# Fitting a nanobody to azurin

The surface this nanobody covers on azurin, a small copper protein here from Advenella, is made mostly of loops, with methionines, prolines and aromatic rings among a few polar groups. Nobody has made or assayed these binders, and every structure and outcome is computed.

Target: MKMKSQLVCAVLLSAAPLLGWAQSCEVTVESSDTMRYSMRSISVPKSCETFKVTLKHTGRMPKTAMGHNWVLGKSSEIDAIIKDGQKAGSEHDFLKPDDTRIIAKTALIGGGETADTTITTSNLKPGESYTFICSYPGHWSMMRGTLKLEA

Starting binder: QVQLQESGGGLVQAGGSLRLSCTVSGRNPSPIMQGWFRQAAGKGREFVAAMILLDGTIYHTDSVKGRFTISKDSAKNTMYLQMNSLKPEDTAVYYCAHKGYVLTGDGGIFTMNWGQGTQVTVSS

Predicted structure:
């Protein structure tokens, strides 16, 4: 008989490999009708050549009333990015066209939508402070966080 | 320069009702949305309910749907939040919120304004 207790062996196979994948070079950020991001800080592994940020809008409100994006810049420049973006208006997702201070950005999205962007990691400096925000007017004070390159 | 004045908060027993009011005054830009957010002690501010003012469409967060009703009296420039079947977890400071659009010399600017907040406490 080979009616063995090998059921245990099958269980051991699946857990470890899947966990290793989920945290390497991407992150999903949720936003909602509560006007909040799901996280306040993002660490980019130094080993990543590129880092993907996916923004999901889990709310129901339309873009025109509760639009969200994810916009990354140096912390020292983020206020100027916001100010120039508000002046640029809704036809430009409240971002200055061709703003070279913006390191990465998603499109502005409404409830039920998803957008993404990719950061080239070599554009980040260790020890530099980076801030991400939503550029929709009035959102950035509640919708903000920090991003850093891991040492 | 929109000014928002909330009223109607207070202490109520679980299962009870309250009606919050938000009166809009001052320079009122073209309104886009009015609604209510709330902040429980030690928590972030969260969405409760809103009305899109162009077409009257109403949104509620899931936890209040069927219990809270948002309405507007345009003659009084006042928005209401009727809160029924109140639960202890509804205890929070409730803020009126207003999104508007203001024309400037070089284009339009979207605005977001908040009231001072009114305390709602639901005892068990």
């Amino acid at each position: 008989m080979k009616m063995k207790s090998q059921l245990v062996c099958a269980v051991l196979l699946s857990a470890a490999p899947l966990l290793g994948w989920a945290q390497s070079c991407e992150v999903t950020v949720e936003s909602s009708d509560t006007m909040r991001y799901s996280m306040r800080s993002i660490s980019v592994p130094k080993s990543c050549e590129t880092f993907k940020v996916t923004l999901k809008h889990t709310g129901r409100m339309p873009k025109t009333a509760m639009g969200h994006n994810w916009v990354l810049g140096k912390s020292s420049e983020i206020d100027a990015i916001i100010k120039d973006g508000q002046k640029a208006g809704s036809e430009h997702d409240f971002l200055k066209p061709d703003d070279t201070r913006i390191i990465a950005k998603t499109a502005l999205i409404g409830g039920g939508e998803t957008a993404d962007t990719t950061i080239t990691t070599s554009n980040l400096k260790p020890g530099e402070s980076y801030t991400f925000i939503c550029s929709y007017p009035g959102h950035w004070s509640m919708m903000r966080g920090t991003l850093k390159l891991e040492a | 320069q929109v000014q928002l004045q909330e009223s109607g908060g207070g202490l109520v027993q679980a299962g009870g009702s309250l009606r919050l009011s938000c009166t809009v005054s001052g320079r009122n830009p073209s309104p886009i949305m009015q609604g209510w957010f709330r902040q429980a002690a030690g928590k972030g501010r969260e969405f409760v309910a809103a009305m899109i003012l162009l077409d009257g469409t109403i949104y509620h967060t899931d936890s209040v749907k069927g219990r809270f009703t948002i309405s507007k009296d345009s003659a009084k420039n006042t928005m209401y939040l009727q809160m029924n079947s109140l639960k202890p977890e509804d205890t929070a400071v409730y803020y009126c919120a207003h999104k508007g659009y203001v024309l400037t010399g070089d284009g339009g600017i979207f605005t977001m304004n908040w009231g001072q907040g009114t305390q709602v406490t639901v005892s068990s």

Numbering runs sequentially along each chain, not by an antibody scheme. Each mutant carries paired swaps in the binder, so neither swap alone can claim the result.

## The three binder loops

Q: The binder's L54 has no steady contact, while F110 rests on the target's S90, F94 and P137. With L54E + F110I, would predicted binding get stronger?

A: Yes, much stronger, and this becomes the running best. I110 meets the target's F94, Y136 and P137, while E54 stays free. The binder's I32 reaches target A65, and F47 gains a backbone hydrogen bond to target T34, which E46 leaves. A compact, branched side chain may suit this nonpolar patch.

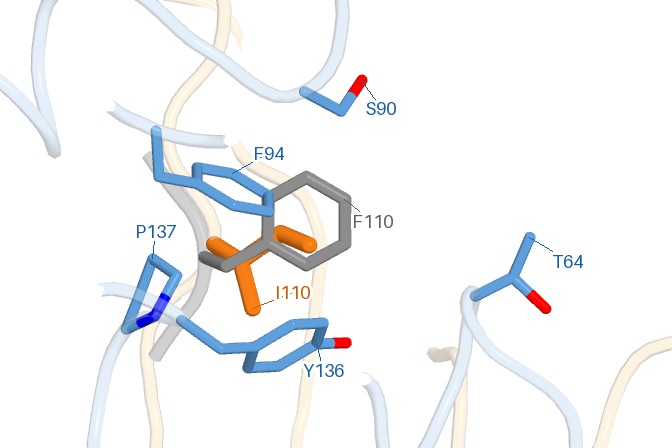
F110I near target T64, S90, F94, Y136 and P137, with the old side chain gray, the new one orange and target residues blue. Only one of the repeated predictions is pictured each time, with dashes for its possible hydrogen bonds; the text follows the consensus of the predictions, so the two can differ.

Q: I52 grazes the target's M61 and A65, and I109 lies against its Q86. Should we prioritize I52L + I109S?

A: No, predicted binding falls. L52 reaches target P62 and S109 hydrogen-bonds to Q86's backbone. However, binder Y59 leaves P62, and both F37's contact and F47's hydrogen bond with target T34 disappear, perhaps outweighing the gains.

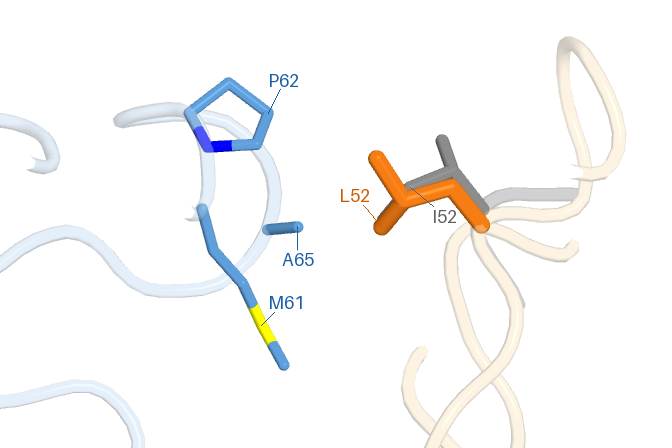
I52L near target M61, P62 and A65.

Q: Neither P29 nor P31 in CDR1 steadily touches the target. Does P29F + P31T strengthen the modelled hold?

A: Yes, and we carry both forward. Neither new residue makes steady contact, and I110 loses target Y136, so the contacts do not explain the gain.

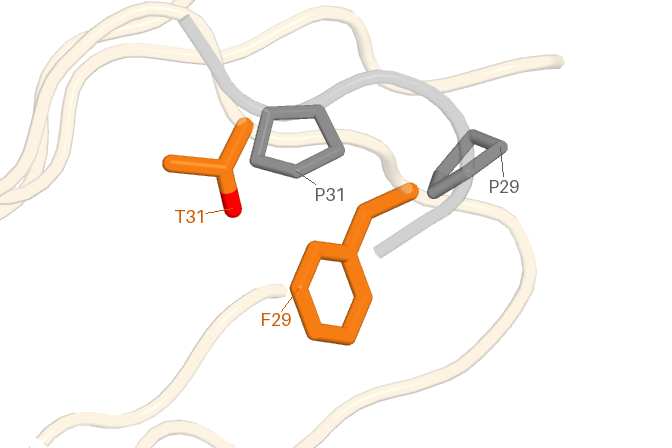
P29F + P31T, with no target residue close enough to draw.

Q: I32 sits on the target's A65, and M33 on its M61. Is I32F + M33R a predicted upgrade or downgrade?

A: A large downgrade, with no reliable pose to inspect. Possibly a bulky ring and a positive charge fit poorly against these nonpolar partners.

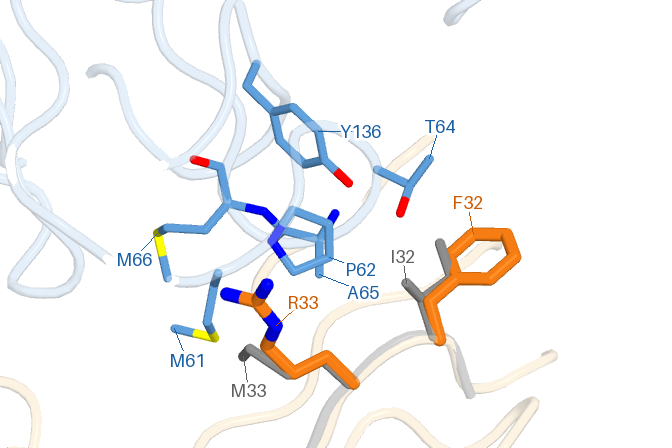
I32F + M33R laid onto the earlier design's pose, near target M61, P62, T64, A65, M66 and Y136.

## CDR3 around the target's Y136

Q: K99 hydrogen-bonds to the target's H139 and A65 backbone and leans on Y136. I110 touches target F94 and P137, with a backbone hydrogen bond to Q86. Would K99Y + I110F strengthen predicted binding?

A: No, it would weaken greatly. F110 keeps the same partners, while Y99 lies on target Y136 and P137 without either of lysine's hydrogen bonds. Two rings may crowd this region.

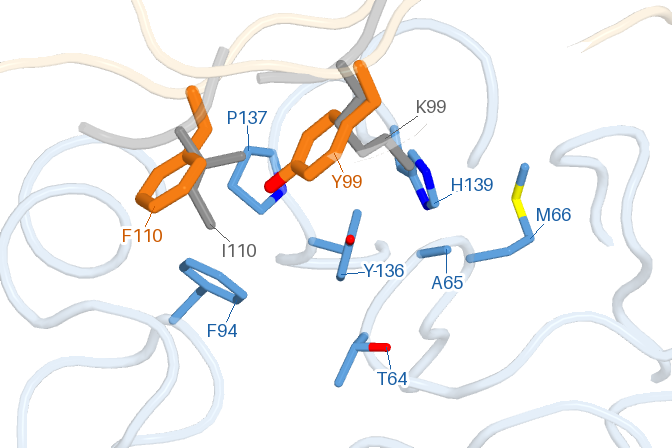
K99Y + I110F near target T64, A65, M66, F94, Y136, P137 and H139.

Q: K99 still bridges the target's A65, Y136 and H139, and I109 rests on its Q86. Does K99L + I109Y deserve priority?

A: Yes, predicted binding rises, giving a new running best. L99 nestles against target A65 and Y136, Y109 only brushes Q86, and binder M33 replaces I32 on A65. Lysine's hydrogen bonds go, as does I110's, yet leucine may compensate by filling the space without burying a charge.

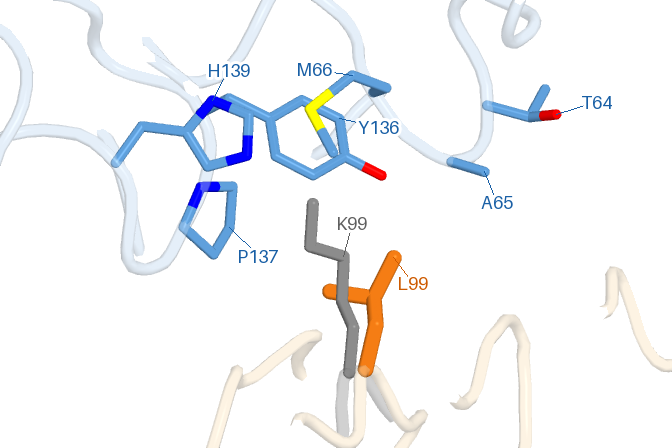
K99L near target T64, A65, M66, Y136, P137 and H139.

Q: L99 now covers the target's A65 and Y136, and I110 its F94 and P137. Does L99D + I110W tighten the modelled grip?

A: No, it loosens sharply. D99 hydrogen-bonds to target Y136 but loses A65, while W110 keeps the same partners. One hydrogen bond may not repay stripping water from a carboxylate.

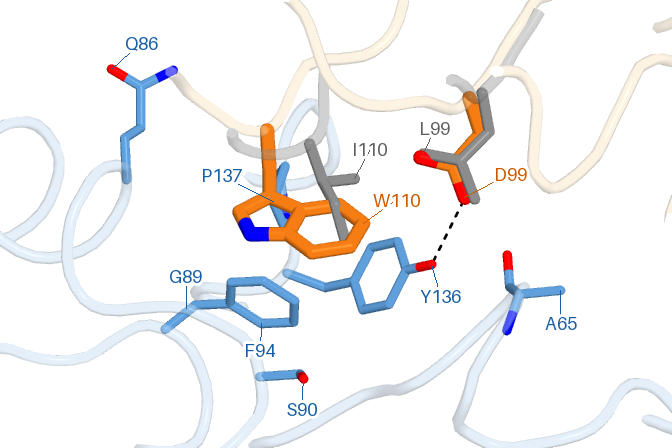
L99D + I110W near target A65, Q86, G89, S90, F94, Y136 and P137.

## CDR2 and CDR3 across the methionine patch

Q: I52 skims the target's M61 and A65, and M112 lies on its M35. Is I52F + M112V a step up or down in predicted binding?

A: Far down, and no dependable pose emerges. Phenylalanine might be too bulky, or valine too short to reach M35.

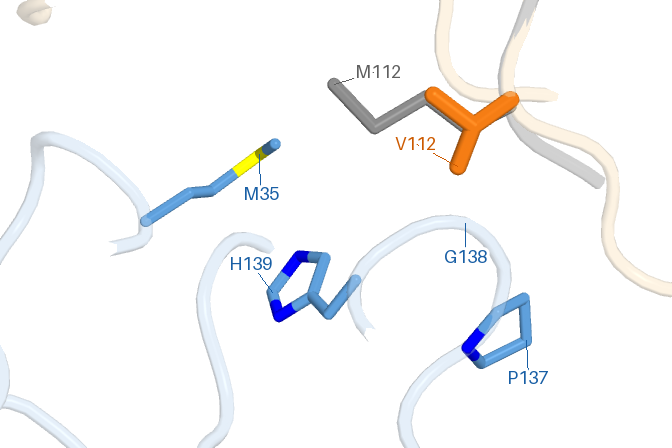
M112V near target M35, P137, G138 and H139.

Q: Y59 spans the target's R60, M61 and P62, while T111 just reaches its P137. If the binder carried Y59T + T111I, would we expect stronger binding?

A: No, far weaker. T59 merely grazes target D33, R60 and M61, and I111 has no steady partner. The pose shifts, shedding contacts with target A65, T34 and M142. Tyrosine's broad ring may have been bracing it.

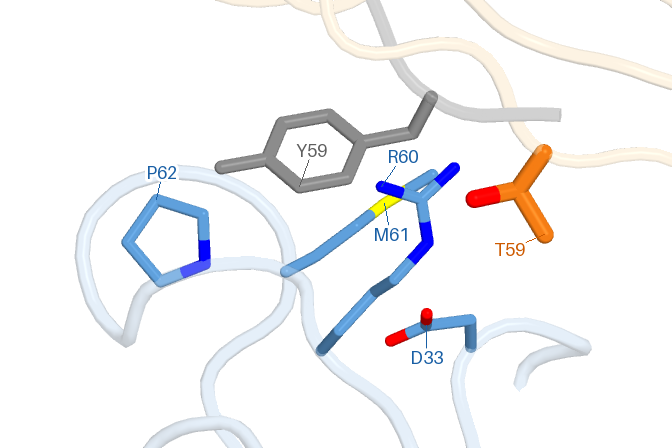
Y59T near target D33, R60, M61 and P62.

Q: I52 lightly touches the target's M61 and A65, and L99 sits on its A65 and Y136. Should I52L + L99V move up our list?

A: There is no particular reason, as predicted binding is about unchanged, and the running best stays. L52 reaches target P62, and V99 keeps Y136 but loses A65. Binder I32 picks up A65 and I110 adds Y136, so gains and losses may cancel.

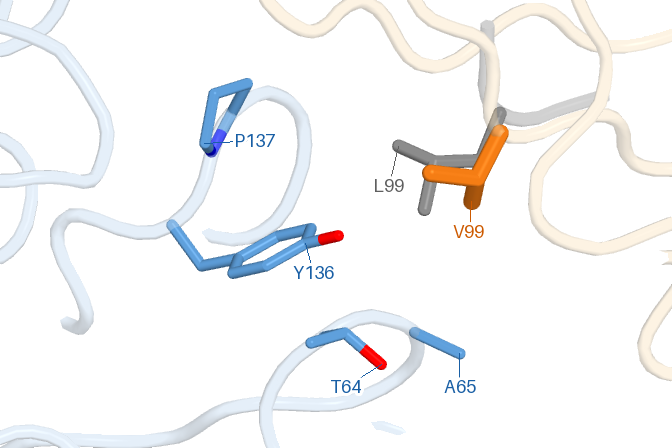
L99V near target T64, A65, Y136 and P137.

Q: A50 touches the target's M61, and I52 skirts its M61 and A65. Does A50P + I52T strengthen predicted binding?

A: No, it gets much weaker. P50 keeps M61, but T52 has no steady contact, and the framework loses contacts with target T34 and M35. Proline, lacking a backbone NH, may disturb the strand beneath CDR2.

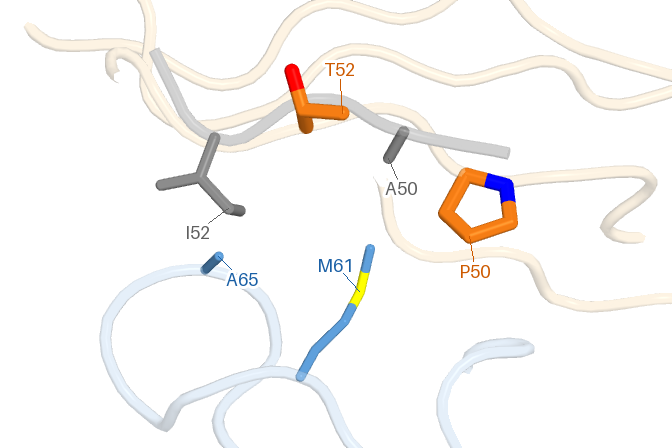
A50P + I52T near target M61 and A65.

Q: Y59 lies along the target's R60, M61 and P62, and I110 against its F94 and P137. Is Y59R + I110L a modelled upgrade or downgrade?

A: A steep downgrade. R59 leaves P62 but hydrogen-bonds to R60's backbone, L110 adds target Y136, and binder I52 settles on M61 and P62. These gains do not explain the fall, though two neighbouring arginines could repel.

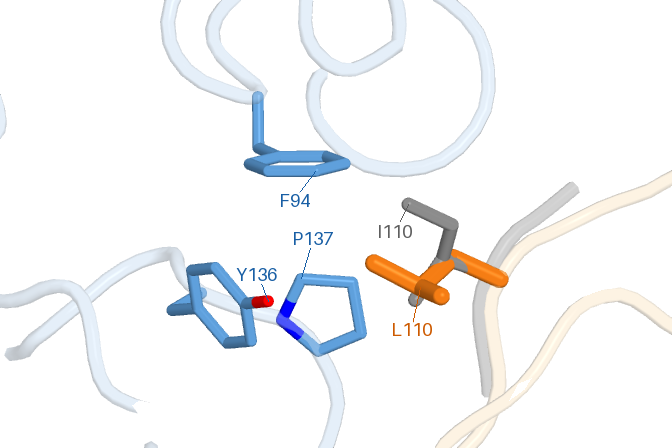
I110L near target F94, Y136 and P137.

Q: I52 is at the edge of the target's M61 and A65, and I110 presses on its F94 and P137. Would I52P + I110E raise predicted affinity?

A: No, it would drop a long way, leaving no trustworthy pose. Glutamate probably suits that nonpolar patch poorly, and proline may distort CDR2.

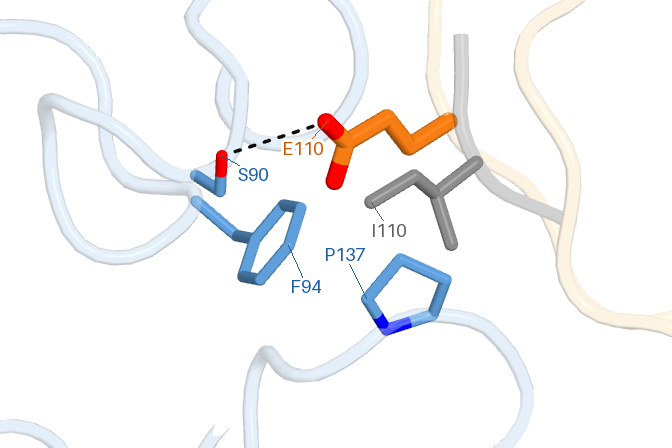
I110E near target S90, F94 and P137.

Q: With Y59 on the target's R60, M61 and P62, and I110 on its F94 and P137, is Y59F + I110T worth prioritizing?

A: No, predicted binding falls heavily. F59 loses P62 and the framework loses contacts with target T34, while T110 keeps its partners. Tyrosine's hydroxyl may matter, or threonine may be too small and polar.

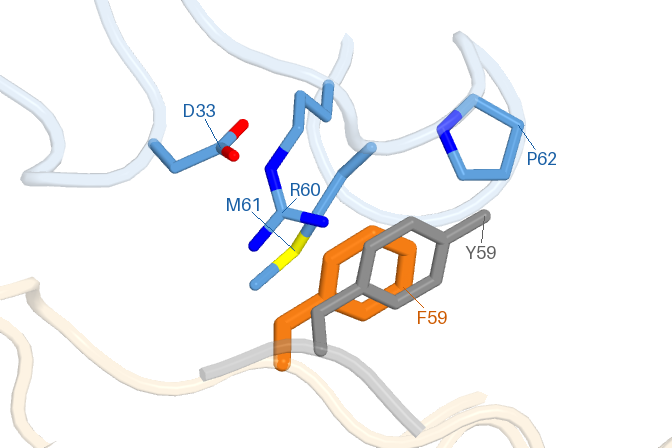
Y59F near target D33, R60, M61 and P62.

Q: A50 meets the target's M61, and L99 its A65 and Y136. Does A50I + L99W improve the computed hold?

A: No, it becomes far weaker. I50 stays on M61, but W99 abandons both partners for target M35 and a hydrogen bond to P137's backbone. The framework gains contacts with target M142 and loses some with D33 and T34, suggesting that extra bulk unseats it.

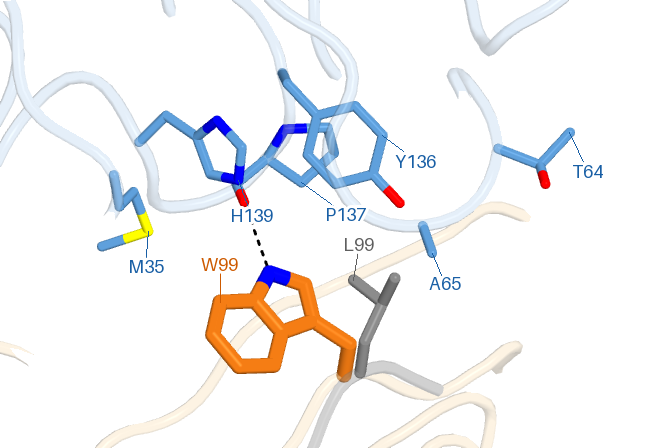
L99W near target M35, T64, A65, Y136, P137 and H139.

Q: T57 has no steady partner, and M112 rests on the target's M35. Is T57K + M112Y a predicted upgrade or downgrade?

A: A downgrade. K57 remains free, while Y112 keeps M35 and adds target G138. The contacts offer no clear cause.

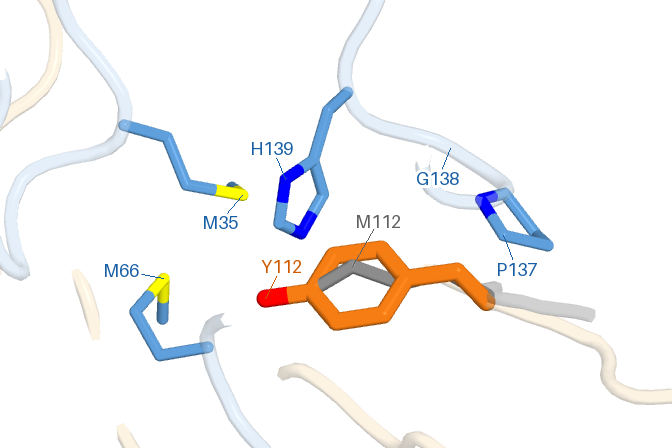
M112Y near target M35, M66, P137, G138 and H139.

## What this surface wants

The overall best carries P29F + P31T + L54E + K99L + I109Y + F110I. It is predicted to bind far better than the start, with a confidently modelled interface.

Final binder: QVQLQESGGGLVQAGGSLRLSCTVSGRNFSTIMQGWFRQAAGKGREFVAAMILEDGTIYHTDSVKGRFTISKDSAKNTMYLQMNSLKPEDTAVYYCAHLGYVLTGDGGYITMNWGQGTQVTVSS

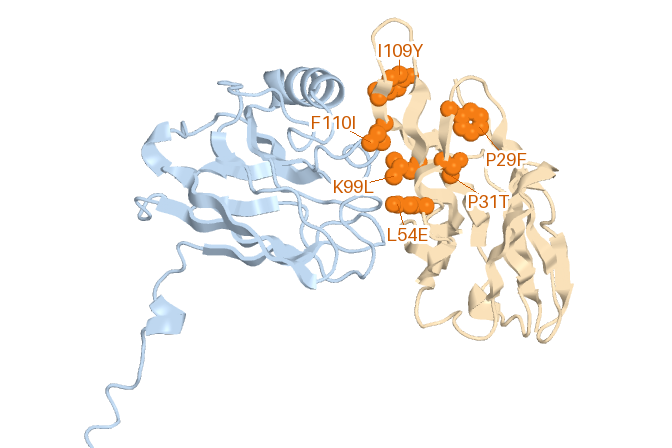
The final complex, target pale blue and binder pale orange, with side chains that differ from the start as orange spheres.

The predictions favor medium-sized aliphatic side chains in CDR3: leucine at 99 against target A65 and Y136, with valine apparently tolerated, and isoleucine at 110 against target F94 and P137. They also favor keeping binder Y59 across target R60, M61 and P62, the small A50 on target M61, and the flexible M33 and M112 on target A65 and M35, respectively. In the framework, F37, R45, F47 and W114 cover the target's D33 to R36 and M142, and several weaker mutants lose contacts there.

Although the pairing blurs individual blame, the predictions discourage large rings or acids at 99 and 110, prolines at 50 and 52, and replacing Y59. On this surface, a close nonpolar fit seems to count for more than an extra hydrogen bond.